A protein surface that mixes charged and nonpolar side chains poses two problems at once. Its charged groups need partners to compensate for the water they lose on burial, while the nonpolar patches between them need a close fit. The site considered here, on a SpoIIAA-like protein from Reichenbachiellaceae, is of this kind: acids and lysines lie among alanines and leucines on a helical surface, beside a short stretch of strand. The binder is a nanobody (VHH), with three binding loops, CDR1 to CDR3. Every structure and outcome described is computed, and none has been measured in the laboratory.

The target sequence is: MAGYSLINHKGKEILYVDYTGMGKDEILKVMDDATAYALELNRPMLRLSNMTDVFAVKEVVEKAKESGKTTNHLTIKRAAVGITGAKKVLFNAFNRFSGNNTRAFDSVDDAKDWLVI

The starting nanobody is: EVQLVESGGGVVQPGRSLRLSCAASGFQLYYFDMHWVRQAPGKGLEWIGNINGHEPIKYNPSLKSLVTISRDDSTNTLYLQMNSLRAEDTAIYYCARAIALPKSLRRPPAPLVYWGKGTLVTVSS

Here is the predicted structure of the unmutated complex.
Amino acid sequence: MAGYSLINHKGKEILYVDYTGMGKDEILKVMDDATAYALELNRPMLRLSNMTDVFAVKEVVEKAKESGKTTNHLTIKRAAVGITGAKKVLFNAFNRFSGNNTRAFDSVDDAKDWLVI
Amino acid sequence: EVQLVESGGGVVQPGRSLRLSCAASGFQLYYFDMHWVRQAPGKGLEWIGNINGHEPIKYNPSLKSLVTISRDDSTNTLYLQMNSLRAEDTAIYYCARAIALPKSLRRPPAPLVYWGKGTLVTVSS
Repeated sequence: MAGYSLINHKGKEILYVDYTGMGKDEILKVMDDATAYALELNRPMLRLSNMTDVFAVKEVVEKAKESGKTTNHLTIKRAAVGITGAKKVLFNAFNRFSGNNTRAFDSVDDAKDWLVI
Repeated sequence: EVQLVESGGGVVQPGRSLRLSCAASGFQLYYFDMHWVRQAPGKGLEWIGNINGHEPIKYNPSLKSLVTISRDDSTNTLYLQMNSLRAEDTAIYYCARAIALPKSLRRPPAPLVYWGKGTLVTVSS
């Protein structure tokens, strides 16, 4: 099962959460688990979320807002991939609401390069 | 930093009900796997159940009809409701939190790393 891990990119640590292709219930569980892990680590981190082939549903958006609020004090920079089509509208609303400046990228590699600058 | 404080124990007559509380500080209960465990005099630890996020609450099958676990996220408090208490329910009751680990390091049962000091329930006439 895909999920979350710490990865090293050009000498910097990124907390990477891969939701690719997951359904609602799995996304909600992985998001809670990754949030708990971030809180347990309790140190500043670079963050990347892969939302490729994920349906944007109300429950997922609401949990993402809560996770963002809860972990904002630990977040240096945050990037997302797979924000396409109708998801862009929800993504932009999420950014304005949460005060988080999550930046969307077309690819994981571009996101990683931006996170480490 | 992480602290768990149980309360609500005491002496209670058989057949009565009792609700125990576990006040948590230093972390938000919702995100962590929280457990109730008890230890009767001269016996080992007996698992009662756990609650984790919105997952179904799990119970020890032998206690399922007698107990209810709940959580109030607004007050960061965990509860254990016990009904129709019997002398064999006399025990120290603990709340405990499992450590959050990446999937590759998880092993059942989850390690319970943070514990309260417990609250004593004595069921006696």

Residues are numbered sequentially along each chain, without an antibody numbering scheme. Each candidate is made from, and compared with, the best design so far, called the parent sequence.

The first candidate, with Y31→Q in CDR1, is a poorer predicted binder than the starting nanobody. The mutation exchanges an aromatic ring for a flexible polar amide. Neither molecule can be placed reliably on the target, so the decline cannot be traced to a contact.

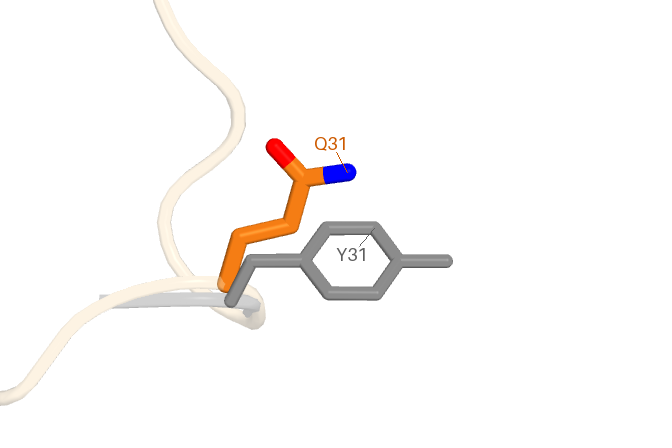
Y31→Q is shown with the old binder laid onto the new pose, the old side chain in gray and the new in orange; target residues, blue in close-ups, are too distant to appear here. Each close-up shows one of several predicted models, with close polar atoms joined by dashes; the description keeps to bonds found in a majority of the models.

Combining F32→Y in CDR1 with R97→H in CDR3 also gives a poorer predicted binder. One mutation adds a hydroxyl to a nonpolar ring, and the other replaces a long cation with a shorter, mostly neutral side chain. The binding geometry remains uncertain, and their effects cannot be separated.

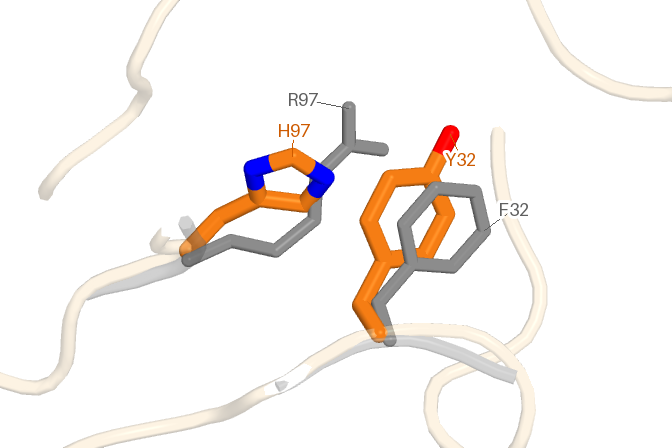
F32→Y and R97→H are shown with the old binder laid onto the new pose and no target residue near enough to draw.

With A100→R in CDR3, the nanobody is again a poorer predicted binder. A large charged group may be hard to accommodate in place of a methyl, but there is no dependable model of the complex to support that reading.

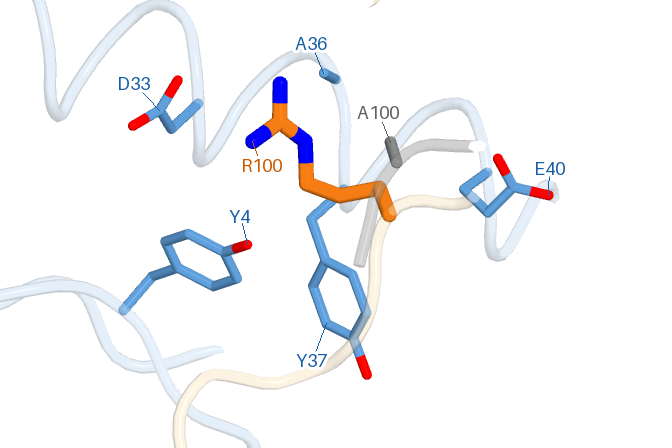
A100→R is shown with target residues Y4, D33, A36, Y37 and E40.

The CDR1 mutation F32→W yields a poorer predicted binder as well. Tryptophan keeps the position aromatic while enlarging it, so aromatic character alone seems insufficient, although the nanobody's placement is still too doubtful to show why.

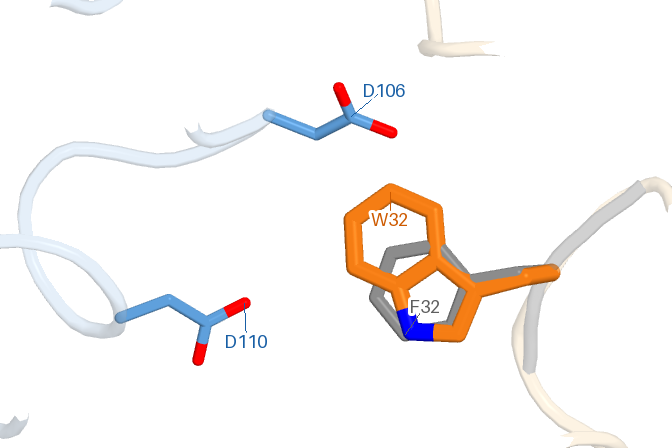
F32→W is shown with target D106 and D110, the old binder laid onto the new pose.

A candidate carrying Y30→R in CDR1 and I99→A in CDR3 is likewise a poorer predicted binder. Both mutations give up surface suited to nonpolar packing, but no trustworthy contacts are available to explain the result. The starting nanobody remains the parent sequence.

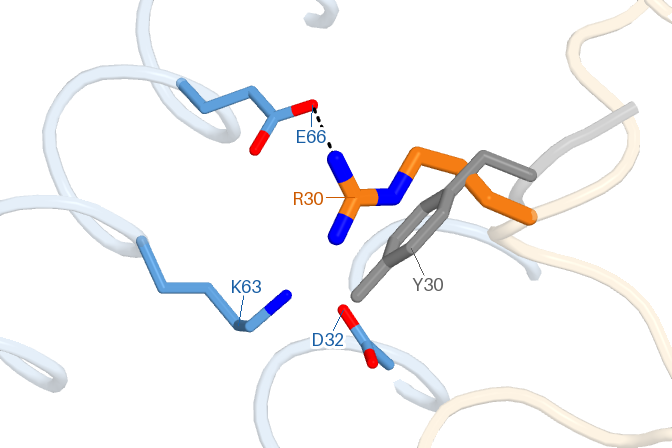
Y30→R is shown with target D32, K63 and E66.

K103→G, in CDR3, produces a far better predicted binder and is carried forward. The nanobody now adopts a defined position, in which the backbone of its G103 forms a hydrogen bond with the backbone of Y4 in the target's strand. Such a bond requires the two main chains to approach closely. A plausible inference is that the bulk or charge of lysine hinders the loop from settling there.

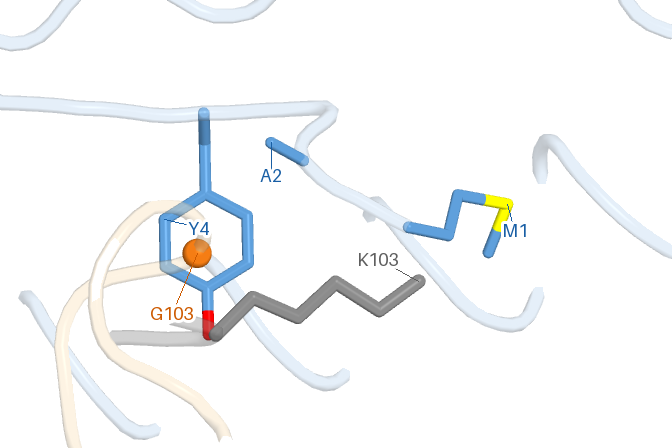
K103→G is shown with target M1, A2 and Y4.

Against this new parent sequence, Y30→N in CDR1 with I99→L in CDR3 makes a far poorer predicted binder. In the parent, binder Y30 lies against target D32 and hydrogen-bonds to both D32 and K63, whereas the shorter asparagine holds no lasting contact. Leucine at binder position 99 rests on target E40 as isoleucine does. New contacts elsewhere, including a hydrogen bond from binder H54 to target K63, do not compensate. Loss of the tyrosine is the likelier cause, though the paired mutations leave this unproven.

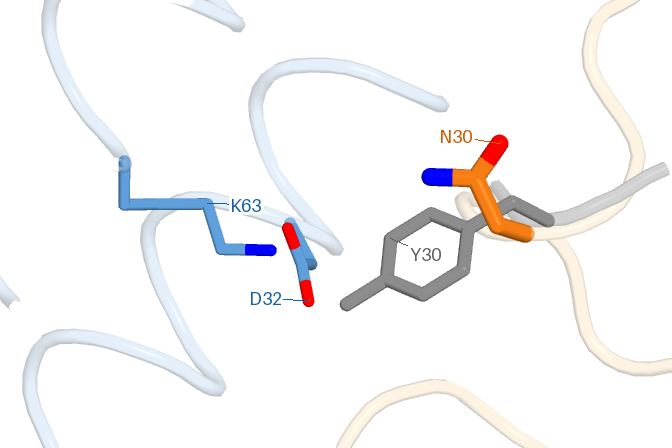
Y30→N is shown with target D32 and K63.

When Y30→N is paired instead with S104→T in CDR3, the candidate is a poorer predicted binder. The asparagine only grazes target E66, and the tyrosine's bonds to D32 and K63 are again missing. Threonine, like serine before it, merely brushes the target's N-terminal residues, while binder P102 and L105 gain some packing. The two declines share Y30→N, which suggests that this position needs the reach of tyrosine and its hydroxyl. Neither pair is retained.

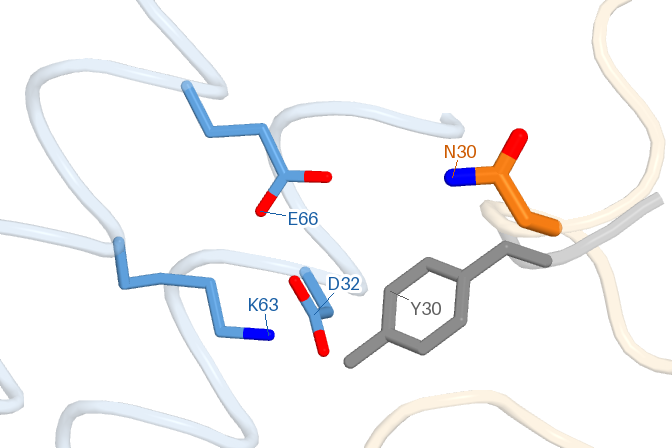
Y30→N is shown with target D32, K63 and E66.

The candidate with Q28→P in CDR1 is a better predicted binder and becomes the parent sequence. Glutamine makes only marginal contact with target T70, whereas proline sits against target L39. Its compact nonpolar ring suits a leucine neighbour, and its restricted backbone may also help to hold the loop in shape.

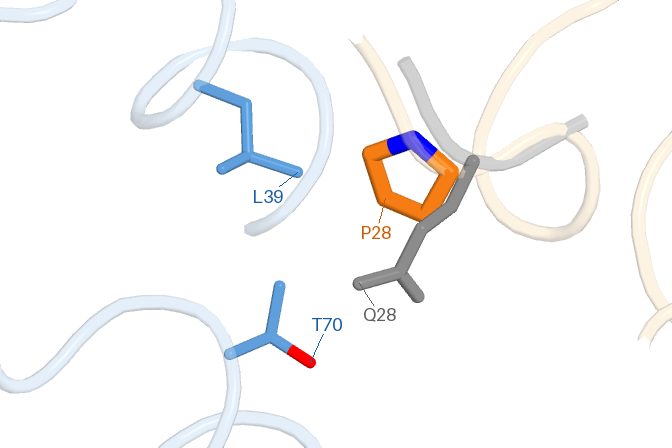
Q28→P is shown with target L39 and T70.

Introducing N52→K and G53→S together in CDR2 gives a better predicted binder, and both mutations are kept. Neither original residue engages the target consistently. The new lysine forms a salt bridge with target D33, while the serine still has no regular partner. An unfavorable approach between binder E55 and the similarly charged D33 disappears, binder H54 settles against target K29 and D32, and binder Y31 gains a hydrogen bond to target T70. Better charge pairing is a reasonable explanation, although serine may contribute through the conformation of the loop.

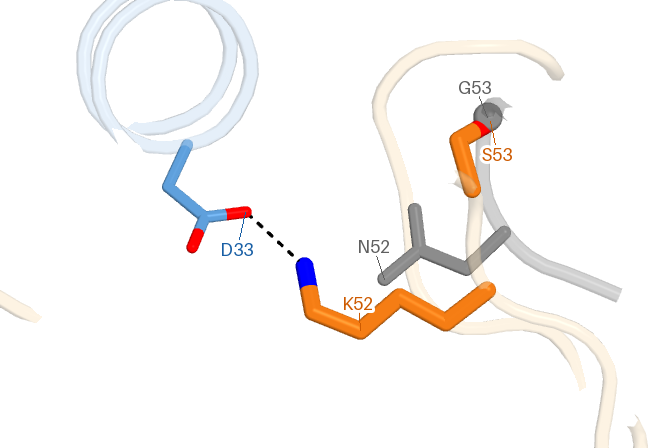
N52→K and G53→S are shown with target D33.

R106→H in CDR3 gives a comparable predicted binder, and the parent sequence stands. Neither arginine nor histidine maintains contact with the target, which is consistent with the tolerance for a change in size and charge here.

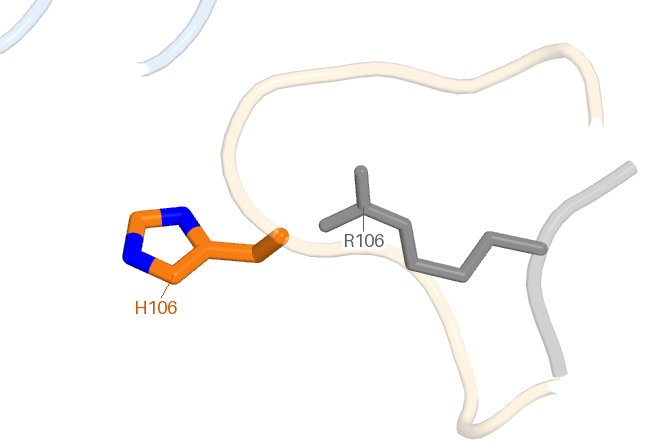
R106→H is shown with the old binder laid onto the new pose and no target residue within drawing range.

With the CDR3 mutations P102→E and R106→A, the nanobody is a far poorer predicted binder, and neither is kept. Binder P102 rests against target S5 and Y37; glutamate preserves these contacts and adds a hydrogen bond to the backbone of target L6. Position 106 remains unengaged. Elsewhere, however, binder E55 again approaches target D33, binder H54 loses its packing against K29 and D32, and binder Y31 loses its bond to T70. Adding an acid and removing a base may be costly beside an acidic surface, as may losing the rigidity of proline, but neither mutation is tested alone. A local hydrogen bond can evidently accompany a large overall loss.

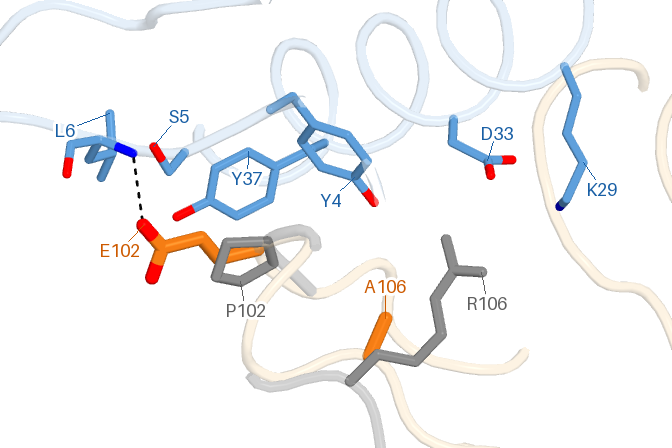
P102→E and R106→A are shown with target Y4, S5, L6, K29, D33 and Y37.

F32→V in CDR1 makes a far poorer predicted binder and is discarded. The phenyl ring covers A36 and L39 on the target helix, and valine keeps neither contact. The bond from binder Y31 to target T70 and the packing of binder P102 against target S5 are also lost. Valine is probably too short for this nonpolar patch. Since tryptophan also fares worse, albeit in the starting nanobody, the preference appears to be for the particular fit of phenylalanine over sheer size.

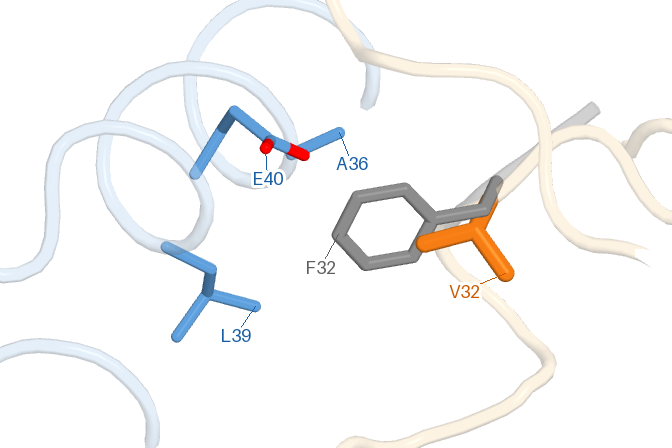
F32→V is shown with target A36, L39 and E40.

The candidate bearing G103→P in CDR3 is about as good a predicted binder as the parent sequence, which keeps its glycine. Proline has no backbone NH, and the main-chain bond to target Y4 gives way to packing against that residue by both P102 and P103 of the binder. The binder's Y31 bond to T70 and P102 contact with S5 lapse. The new packing may offset these losses. Neither the flexibility of glycine nor its hydrogen bond therefore seems essential, and the earlier gain may owe more to the removal of lysine.

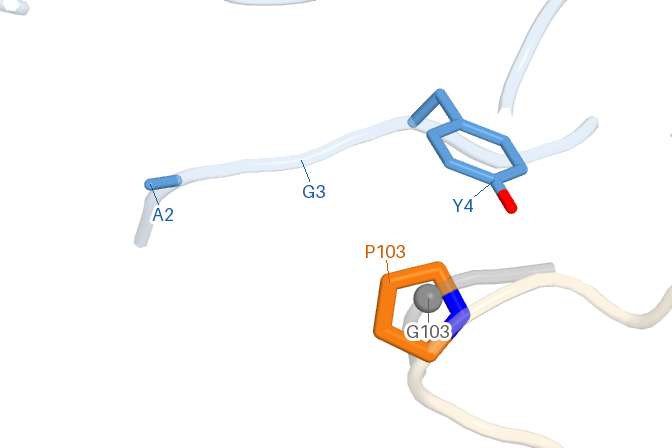
G103→P is shown with target A2, G3 and Y4.

Together, I99→L and R106→Q in CDR3 leave predicted binding essentially unchanged and are not adopted. Leucine preserves the packing against target E40, and glutamine adds a hydrogen bond to target Y4 without evident net benefit. The tolerance of leucine here supports the inference that Y30→N accounts for much of the earlier decline seen alongside I99→L.

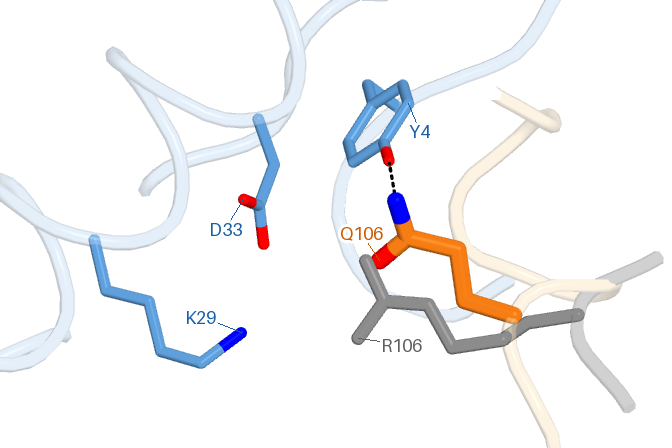
R106→Q is shown with target Y4, K29 and D33.

The best design overall thus carries Q28→P, N52→K, G53→S and K103→G. It is a far better predicted binder than the starting nanobody, and its interface is modelled with confidence.

Its sequence is: EVQLVESGGGVVQPGRSLRLSCAASGFPLYYFDMHWVRQAPGKGLEWIGNIKSHEPIKYNPSLKSLVTISRDDSTNTLYLQMNSLRAEDTAIYYCARAIALPGSLRRPPAPLVYWGKGTLVTVSS

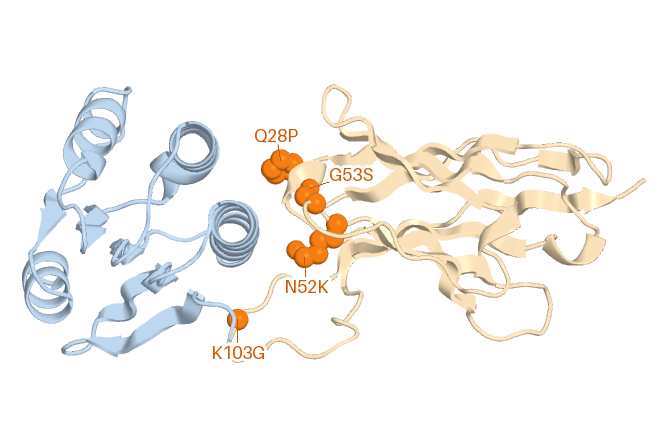
The whole final complex is shown with the target in pale blue, the binder in pale orange and the side chains that differ from the start as orange spheres.

Against the target's helices, the predictions favor a CDR1 rich in rings. Binder P28 and F32 cover target L39, with F32 extending to A36. Binder Y31 lies across target D32, T35, A36 and T70, and binder Y30 hydrogen-bonds to target D32 and K63. Around this patch they favor complementary charges: binder K52 pairs with target D33, E55 with target K29, and R97 with target E40. That glutamate is also contacted by binder I99, A100 and Y114, while binder H54 hydrogen-bonds to target D32 and the backbone of L28.

At the target's strand, the predictions favor a compact CDR3 segment, with the binder's backbone at L101 and G103 bonding to target Y4, and P102 resting on target S5 and Y37. Binder position 103 accepts glycine or proline, position 99 appears to accept leucine, and position 106 tolerates histidine or glutamine. The changes to avoid are lysine at 103, arginine at 100, glutamine at 31, and valine or tryptophan at 32. On the less direct evidence of paired mutations, the predictions also favor keeping Y30 and P102 and not making the loops more negative beside this acidic site.